Target, an expansin-like CBD domain-containing protein from flowering plants: VNHVRVPCKYPGVNIAFRVDQGANPFYFKTLIEFEDDDGDLKAVALKEAGSGAWTPMAQDWGALWRLNNGRRLRAPFSLRLTSDSGRKLVVNNVIPANWKAGATYRSLVNYP

Starting binder, a nanobody (VHH): EVQLVESGGGLVQAGGSLRLSCVASGIPVSIINLAWYRQPPGNERDWVATIVRGVTEYADSVKGRFTVSRDNAKNTLYLQMNSLEPEDTATYYCWDMDREIWGQGTLVTVSS

This is the structural model for those sequences.
Amino acid sequence: VNHVRVPCKYPGVNIAFRVDQGANPFYFKTLIEFEDDDGDLKAVALKEAGSGAWTPMAQDWGALWRLNNGRRLRAPFSLRLTSDSGRKLVVNNVIPANWKAGATYRSLVNYP
Amino acid sequence: EVQLVESGGGLVQAGGSLRLSCVASGIPVSIINLAWYRQPPGNERDWVATIVRGVTEYADSVKGRFTVSRDNAKNTLYLQMNSLEPEDTATYYCWDMDREIWGQGTLVTVSS
Repeated sequence: VNHVRVPCKYPGVNIAFRVDQGANPFYFKTLIEFEDDDGDLKAVALKEAGSGAWTPMAQDWGALWRLNNGRRLRAPFSLRLTSDSGRKLVVNNVIPANWKAGATYRSLVNYP
Repeated sequence: EVQLVESGGGLVQAGGSLRLSCVASGIPVSIINLAWYRQPPGNERDWVATIVRGVTEYADSVKGRFTVSRDNAKNTLYLQMNSLEPEDTATYYCWDMDREIWGQGTLVTVSS
């Protein structure tokens, strides 16, 4: 068997946001997956359209994060991901205004 | 222990009406944040309607045809479905959003 060395080319981190099938305008839940990384996050926050504020999301299990605060959530949503080391990664407007439960939204971002 | 039990499903002709019931036990329906979902045959569950603190919201596909109401004396949430179409054929589920408890579902079949 021949082993061929291929250069690795990944200019950033691919992140998938798999919106839970049970999500609705009052209950947003998403699975957050890092390509090629186990990606432990200690905090996630969501910023609504037209807001200057980041609202903490609850961790349901593993990589599932939820926000249901008793009011309609206004998309598009930006997400701020805080790693165990305290590094923050902001993914602007990744959940679009017309988002659908069960859909996957992807972003390519660089760690600072 | 909180339980939700749906009933009122059945076979109905297109253009007809049905009222579904979701009876709660273990907690007053007046304080639960509740939603209706439906699962068409061979498809995933879709959001239908939500009631949170008396504020209702509906999926675009049912708006104007479906109405959510509560009867606190019977500890029951209702879904009044009017002007039914074959596309409304599904198993309908009641869902407690805060406790993430599903009922067992009630089948609605709308024939042409």

The site consists mainly of target loops, namely the stretch from Q21 to Y27 together with N68, G70, R72 and K100, while strands contribute D60 and R66. In the starting design, binder framework residues Y37, E44 and W47 meet target Q21 to P25, CDR2 lies over target F26, and CDR3 covers target Y27. Numbering is sequential along each chain and follows no antibody scheme.

All structures and binding effects described here are computational predictions, not measurements. Each design applies one or more swaps to the template, the best binder up to that point.

## Design 1: R53G/V55I

Both swaps fall in CDR2, where R53 grazes target G70 and V55 has no stable contact. For the R53G/V55I variant, predicted binding improves, and it becomes the template. G53 makes no lasting contact, while I55 reaches target F26. Extra hydrophobic cover for this ring is a plausible reason, although removing the arginine may also contribute.

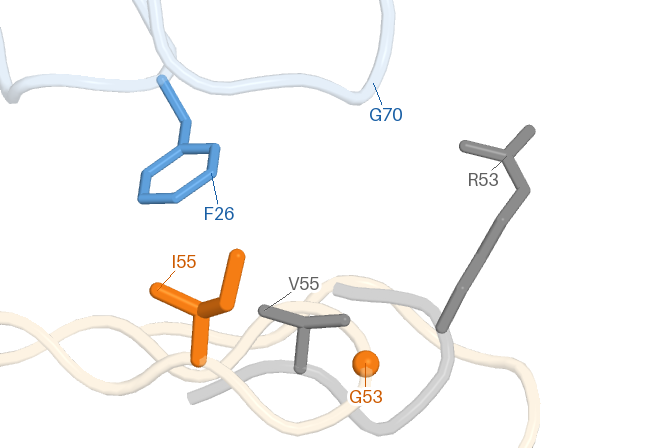
R53G/V55I near target F26 and G70, with old side chains in gray, new ones in orange and target residues in blue. Only one of the repeated predictions is pictured each time, with dashes for its possible hydrogen bonds; the text follows the consensus of the predictions, so the two can differ.

## Design 2: I55M

Binder I55 rests against target F26. The model estimates that I55M leaves binding essentially unchanged, so isoleucine stays. Methionine also meets F26. Elsewhere, binder Y37 gains a hydrogen bond to the target A23 backbone and binder W95 reaches target G22, while binder E100 loses its salt bridge to target R66. Either hydrophobic side chain appears adequate beside the ring.

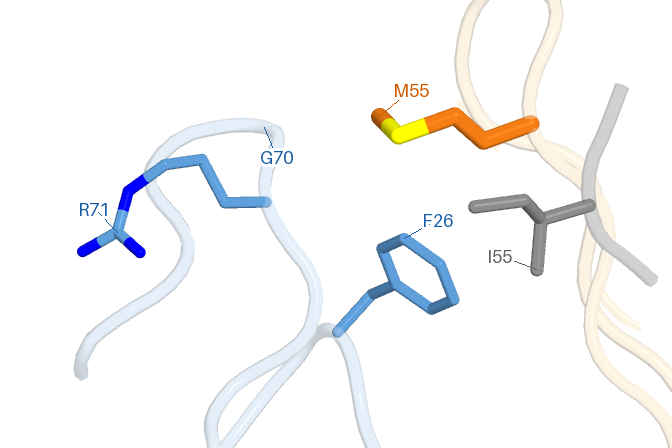
I55M with target F26, G70 and R71.

## Design 3: T50S/E57R

In CDR2, T50 and E57 both touch target F26, and E57 also forms a salt bridge with target R72. Predicted binding by T50S/E57R falls far behind that of the template, which is retained. The variant cannot be placed reliably on the target. Putting a positive charge opposite R72 is a likely cause, but the serine's effect cannot be separated from it.

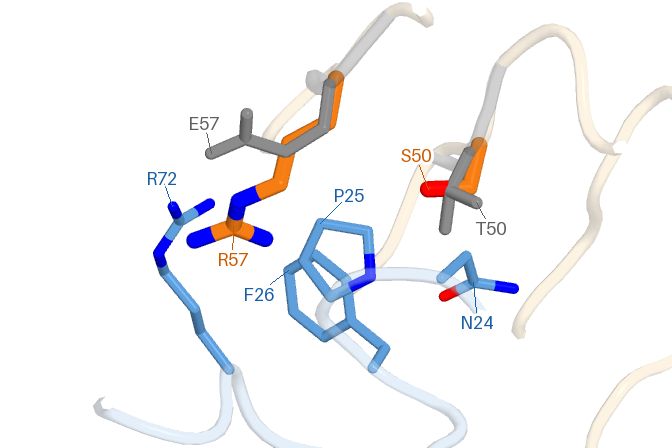
T50S/E57R laid onto the template's pose, with target N24, P25, F26 and R72.

## Design 4: T50A

This swap alters only T50, whose branched, hydroxyl-bearing side chain lies against target F26. Versus the template, T50A is predicted to be a much stronger binder, and it is carried forward. Alanine keeps the F26 contact, and no new partner explains the gain. A lone methyl group may let the ring sit more comfortably, without burying a polar hydroxyl.

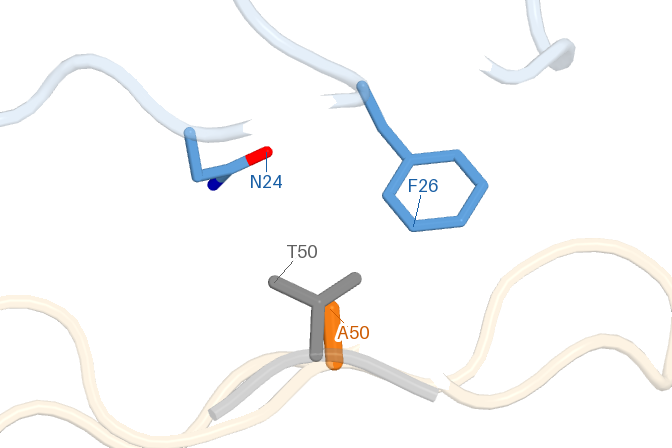
T50A with target N24 and F26.

## Design 5: I32L/N33Q

Neither I32 nor N33, both in CDR1, holds a steady contact with the target. With I32L/N33Q, modelled binding gets better, and both swaps enter the template. L32 still has no partner, Q33 only brushes target G70, and a hydrogen bond between binder D98 and target N68 disappears. These contacts do not explain the improvement, and neither swap can be credited alone.

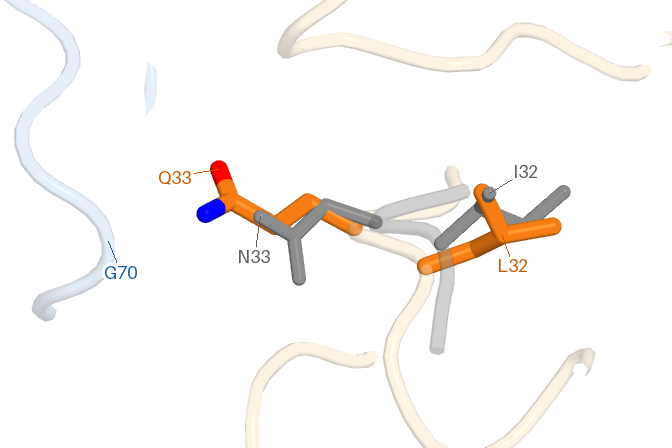
I32L/N33Q near target G70.

## Design 6: E57Y

In the current template, E57 lies against target P25, F26 and R72 and pairs with the charge of R72. Relative to the template, E57Y greatly weakens the predicted association and is discarded. Tyrosine retains only the F26 contact. Binder I55 also loses F26, and two framework links vanish: the hydrogen bond from binder D46 to target Q21 and the salt bridge from binder D60 to target K100. Exchanging the carboxylate for a bulky neutral ring seems to unsettle the wider interface.

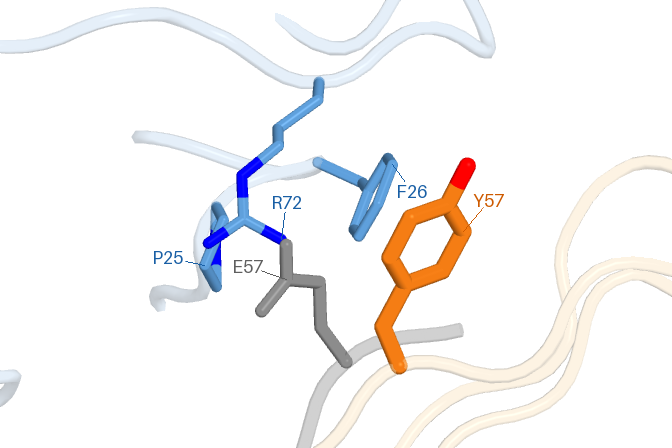
E57Y with target P25, F26 and R72.

## Design 7: Q33S/A50W

Binder Q33 skims target G70, and A50 sits against target F26. For the Q33S/A50W variant, computed binding deteriorates sharply, and the template stands. No dependable bound structure emerges. Tryptophan is probably too large for a space that suits alanine, although Q33S may share the responsibility.

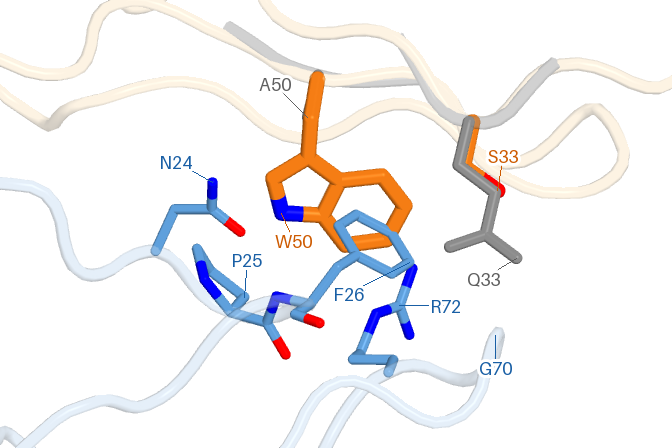
Q33S/A50W laid onto the template's pose, with target N24, P25, F26, G70 and R72.

## Design 8: A35S/V52I

A35 in CDR1 lightly touches target N24, while V52 in CDR2 contacts target F26 and G70. The model estimates that A35S/V52I greatly diminishes binding, so neither swap is kept. The variant's position on the target is uncertain. Each swap adds a little bulk, a hydroxyl at 35 and a methyl at 52, and either could crowd a close fit.

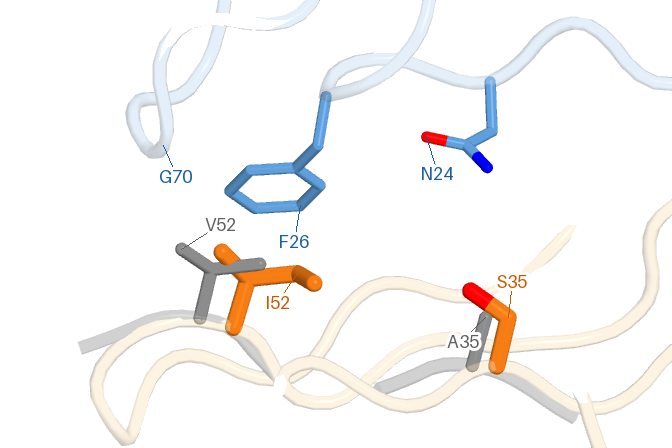
A35S/V52I with target N24, F26 and G70.

## Design 9: E57Y/W95T

Binder E57 provides the salt bridge to target R72, and W95 in CDR3 leans on target Y27. Predicted binding by E57Y/W95T trails that of the template by a wide margin, and the pair is dropped. The model finds no convincing arrangement for the complex. Because E57Y is already very damaging alone, this result says little about threonine at 95.

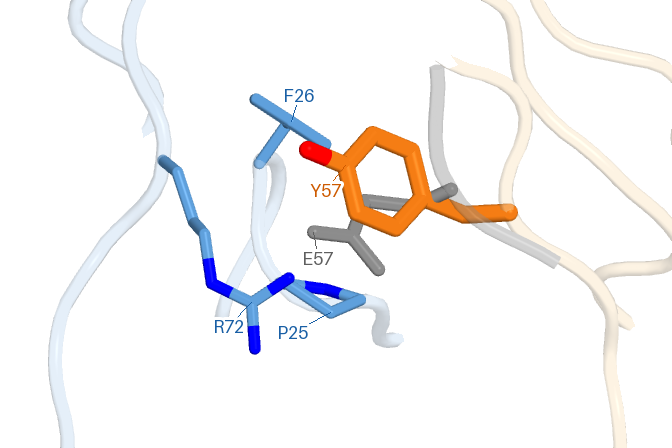
The E57Y swap with target P25, F26 and R72.

## Design 10: E57Q/D98K

Here the swaps replace two acidic residues: E57, paired with target R72, and D98 in CDR3, which just reaches target N68. Versus the template, E57Q/D98K is expected to be the weaker binder and is not adopted. Q57 still contacts target P25, F26 and R72, but a hydrogen bond to R72 replaces the salt bridge. K98 remains marginal, and the binder M97 backbone gains a hydrogen bond to N68. Loss of the charge pair plausibly explains the decline, though the lysine may also matter.

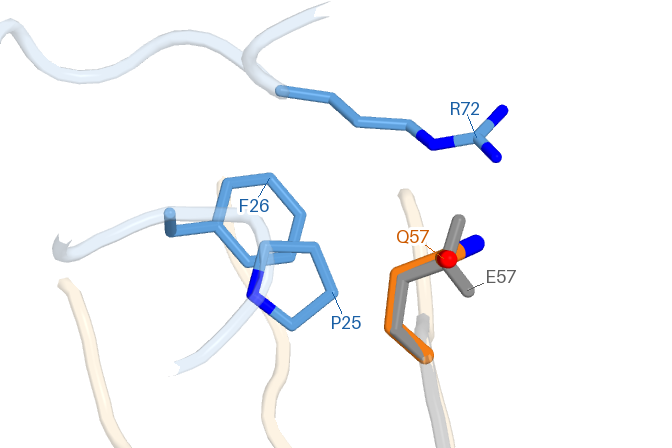
The E57Q swap with target P25, F26 and R72.

## Design 11: V52A/T56H

In CDR2, V52 spans target F26 and G70, and T56 has a glancing contact with target R72. With V52A/T56H, modelled binding gets worse, leaving the template as it is. A52 keeps F26 but no longer reaches G70, and H56 has no steady partner. Binder D98 regains its hydrogen bond to target N68. Alanine may leave a gap that valine fills, but the histidine's share is unresolved.

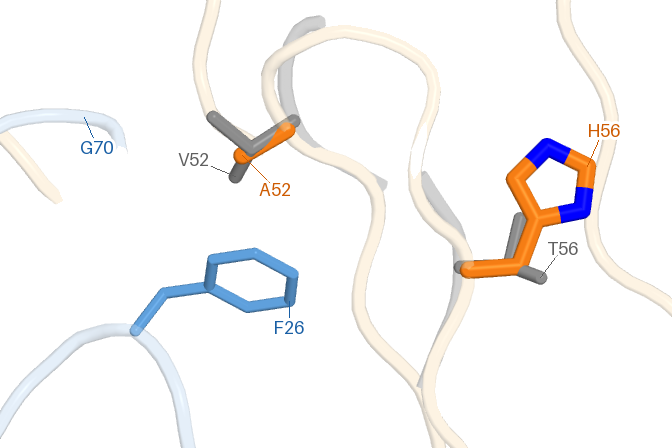
V52A/T56H near target F26 and G70.

## Design 12: D98T

Binder D98 sits at the edge of the interface, in faint contact with target N68. Relative to the template, D98T does not appreciably alter the predicted association, and aspartate is retained. Threonine touches N68 just as lightly, and the binder M97 backbone adds a hydrogen bond to it with no evident benefit. The negative charge at 98 appears dispensable.

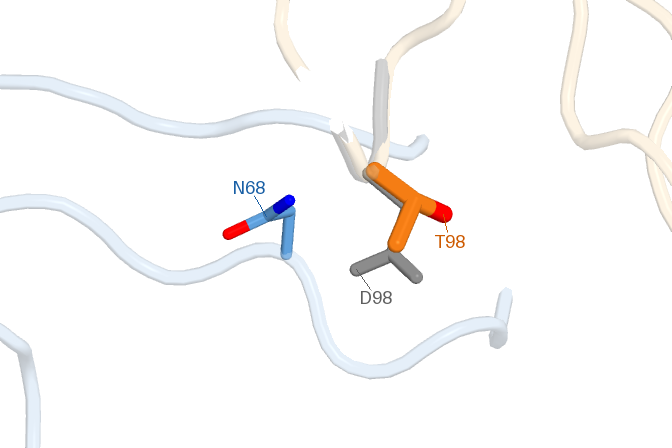
D98T beside target N68.

## Design 13: V52L/E100P

Binder V52 contacts target F26 and G70. Binder E100, in CDR3, rests on and hydrogen-bonds to target Y27 and forms a salt bridge with target R66, despite the like charge of target D60 nearby. For the V52L/E100P variant, predicted binding deteriorates severely, and both swaps are rejected. No trustworthy complex is obtained. Proline cannot make glutamate's polar contacts and may distort the loop, while leucine may crowd F26, so either could be responsible.

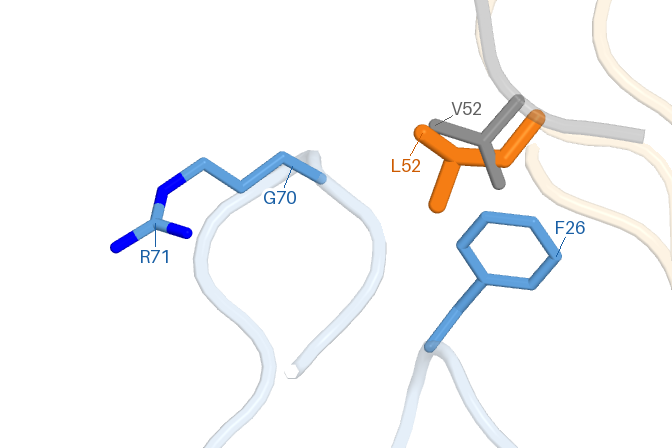
The V52L swap with target F26, G70 and R71.

## Design 14: D98N

This swap exchanges the carboxylate of D98, which grazes target N68, for an amide of similar size. The model estimates that D98N makes no real difference to binding, and the template is unchanged. Asparagine has the same slight contact with N68. Together with D98T, this suggests that the position tolerates small polar residues, whether acidic or neutral.

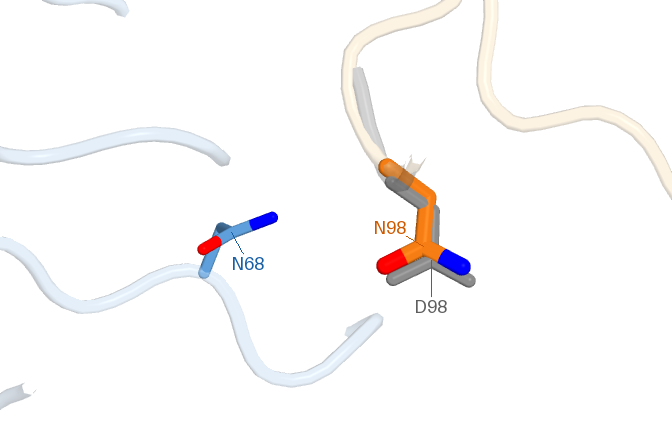
D98N beside target N68.

## Design 15: W95M

The indole of binder W95 lies against target Y27. Predicted binding by W95M trails that of the template, so tryptophan stays. Methionine still meets Y27. Binder M97 gains a backbone hydrogen bond to target N68, and binder E100 gains a salt bridge to target K29 and closer contact with target R66. These additions do not compensate, perhaps because a broad, rigid ring supports the tyrosine better than a flexible chain does.

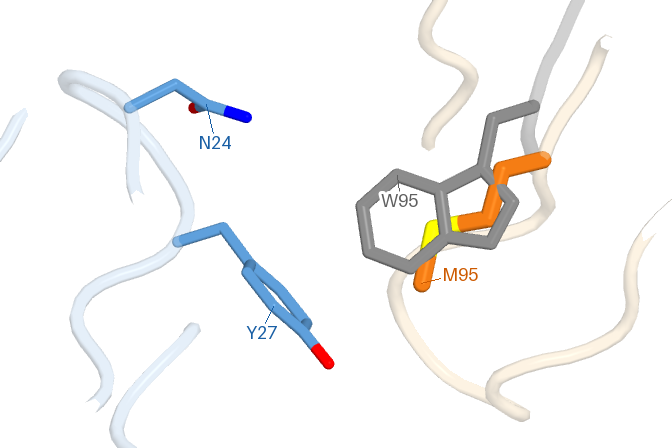
W95M with target N24 and Y27.

## Design 16: Q33Y/I55V

Binder Q33 is in marginal contact with target G70, and I55 lies on target F26. Versus the template, Q33Y/I55V is predicted to be the weaker binder and is set aside. Y33 settles against G70 and V55 still touches F26, so the contacts offer no clear explanation. Reduced cover of F26 by the shorter valine would agree with design 1, but the tyrosine could also be unfavorable.

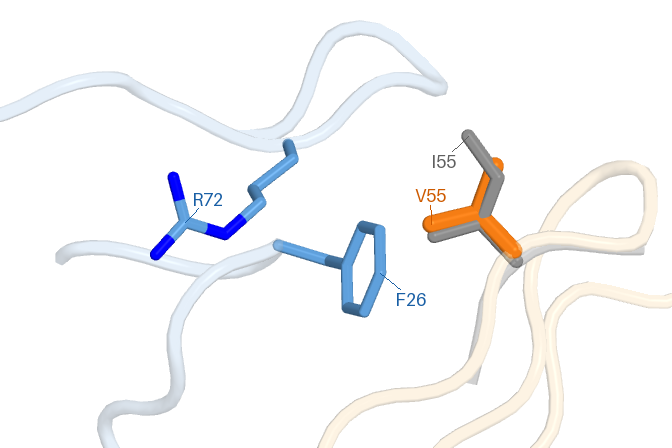
The I55V swap with target F26 and R72.

## Final design and target preferences

The best design overall is design 5, which carries I32L/N33Q/T50A/R53G/V55I. It has a confidently modelled interface and is predicted to bind far better than the starting nanobody.

Final sequence: EVQLVESGGGLVQAGGSLRLSCVASGIPVSILQLAWYRQPPGNERDWVAAIVGGITEYADSVKGRFTVSRDNAKNTLYLQMNSLEPEDTATYYCWDMDREIWGQGTLVTVSS

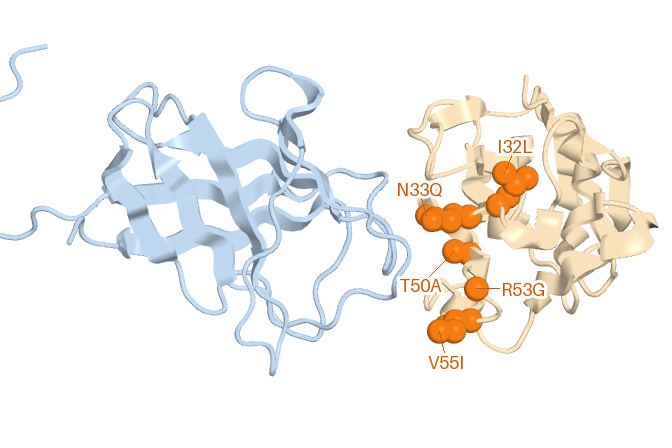
The whole final complex, with the target in pale blue, the binder in pale orange and side chains that differ from the start as orange spheres.

The predictions favor a closely fitted hydrophobic surface around target F26, formed by binder A50, V52, I55 and M97. Alanine at 50 gives the clearest gain from a single swap. Position 55 accepts isoleucine or methionine about equally. Valine is the safest choice at 52, although its larger and smaller replacements are seen only alongside other swaps.

Beside this patch, the predictions favor glutamate at binder 57 to pair with target R72, and tryptophan over methionine at binder 95 against target Y27. Binder E100, which links target Y27 and R66, seems worth keeping, though it is never varied alone. The framework supplies further contacts that no swap tests: binder Y37, E44, D46 and W47 hold target Q21 to P25, and binder D60 pairs with target K100. Binder position 98 is peripheral and accepts aspartate, asparagine or threonine.

The predictions argue most clearly against tyrosine at 57 and, with less certainty, against other losses of its negative charge, added bulk at 50 or 52, and proline at 100. Extra hydrogen bonds to target N68 bring no evident gain and are a poor trade for the fit around target F26, Y27 and R72.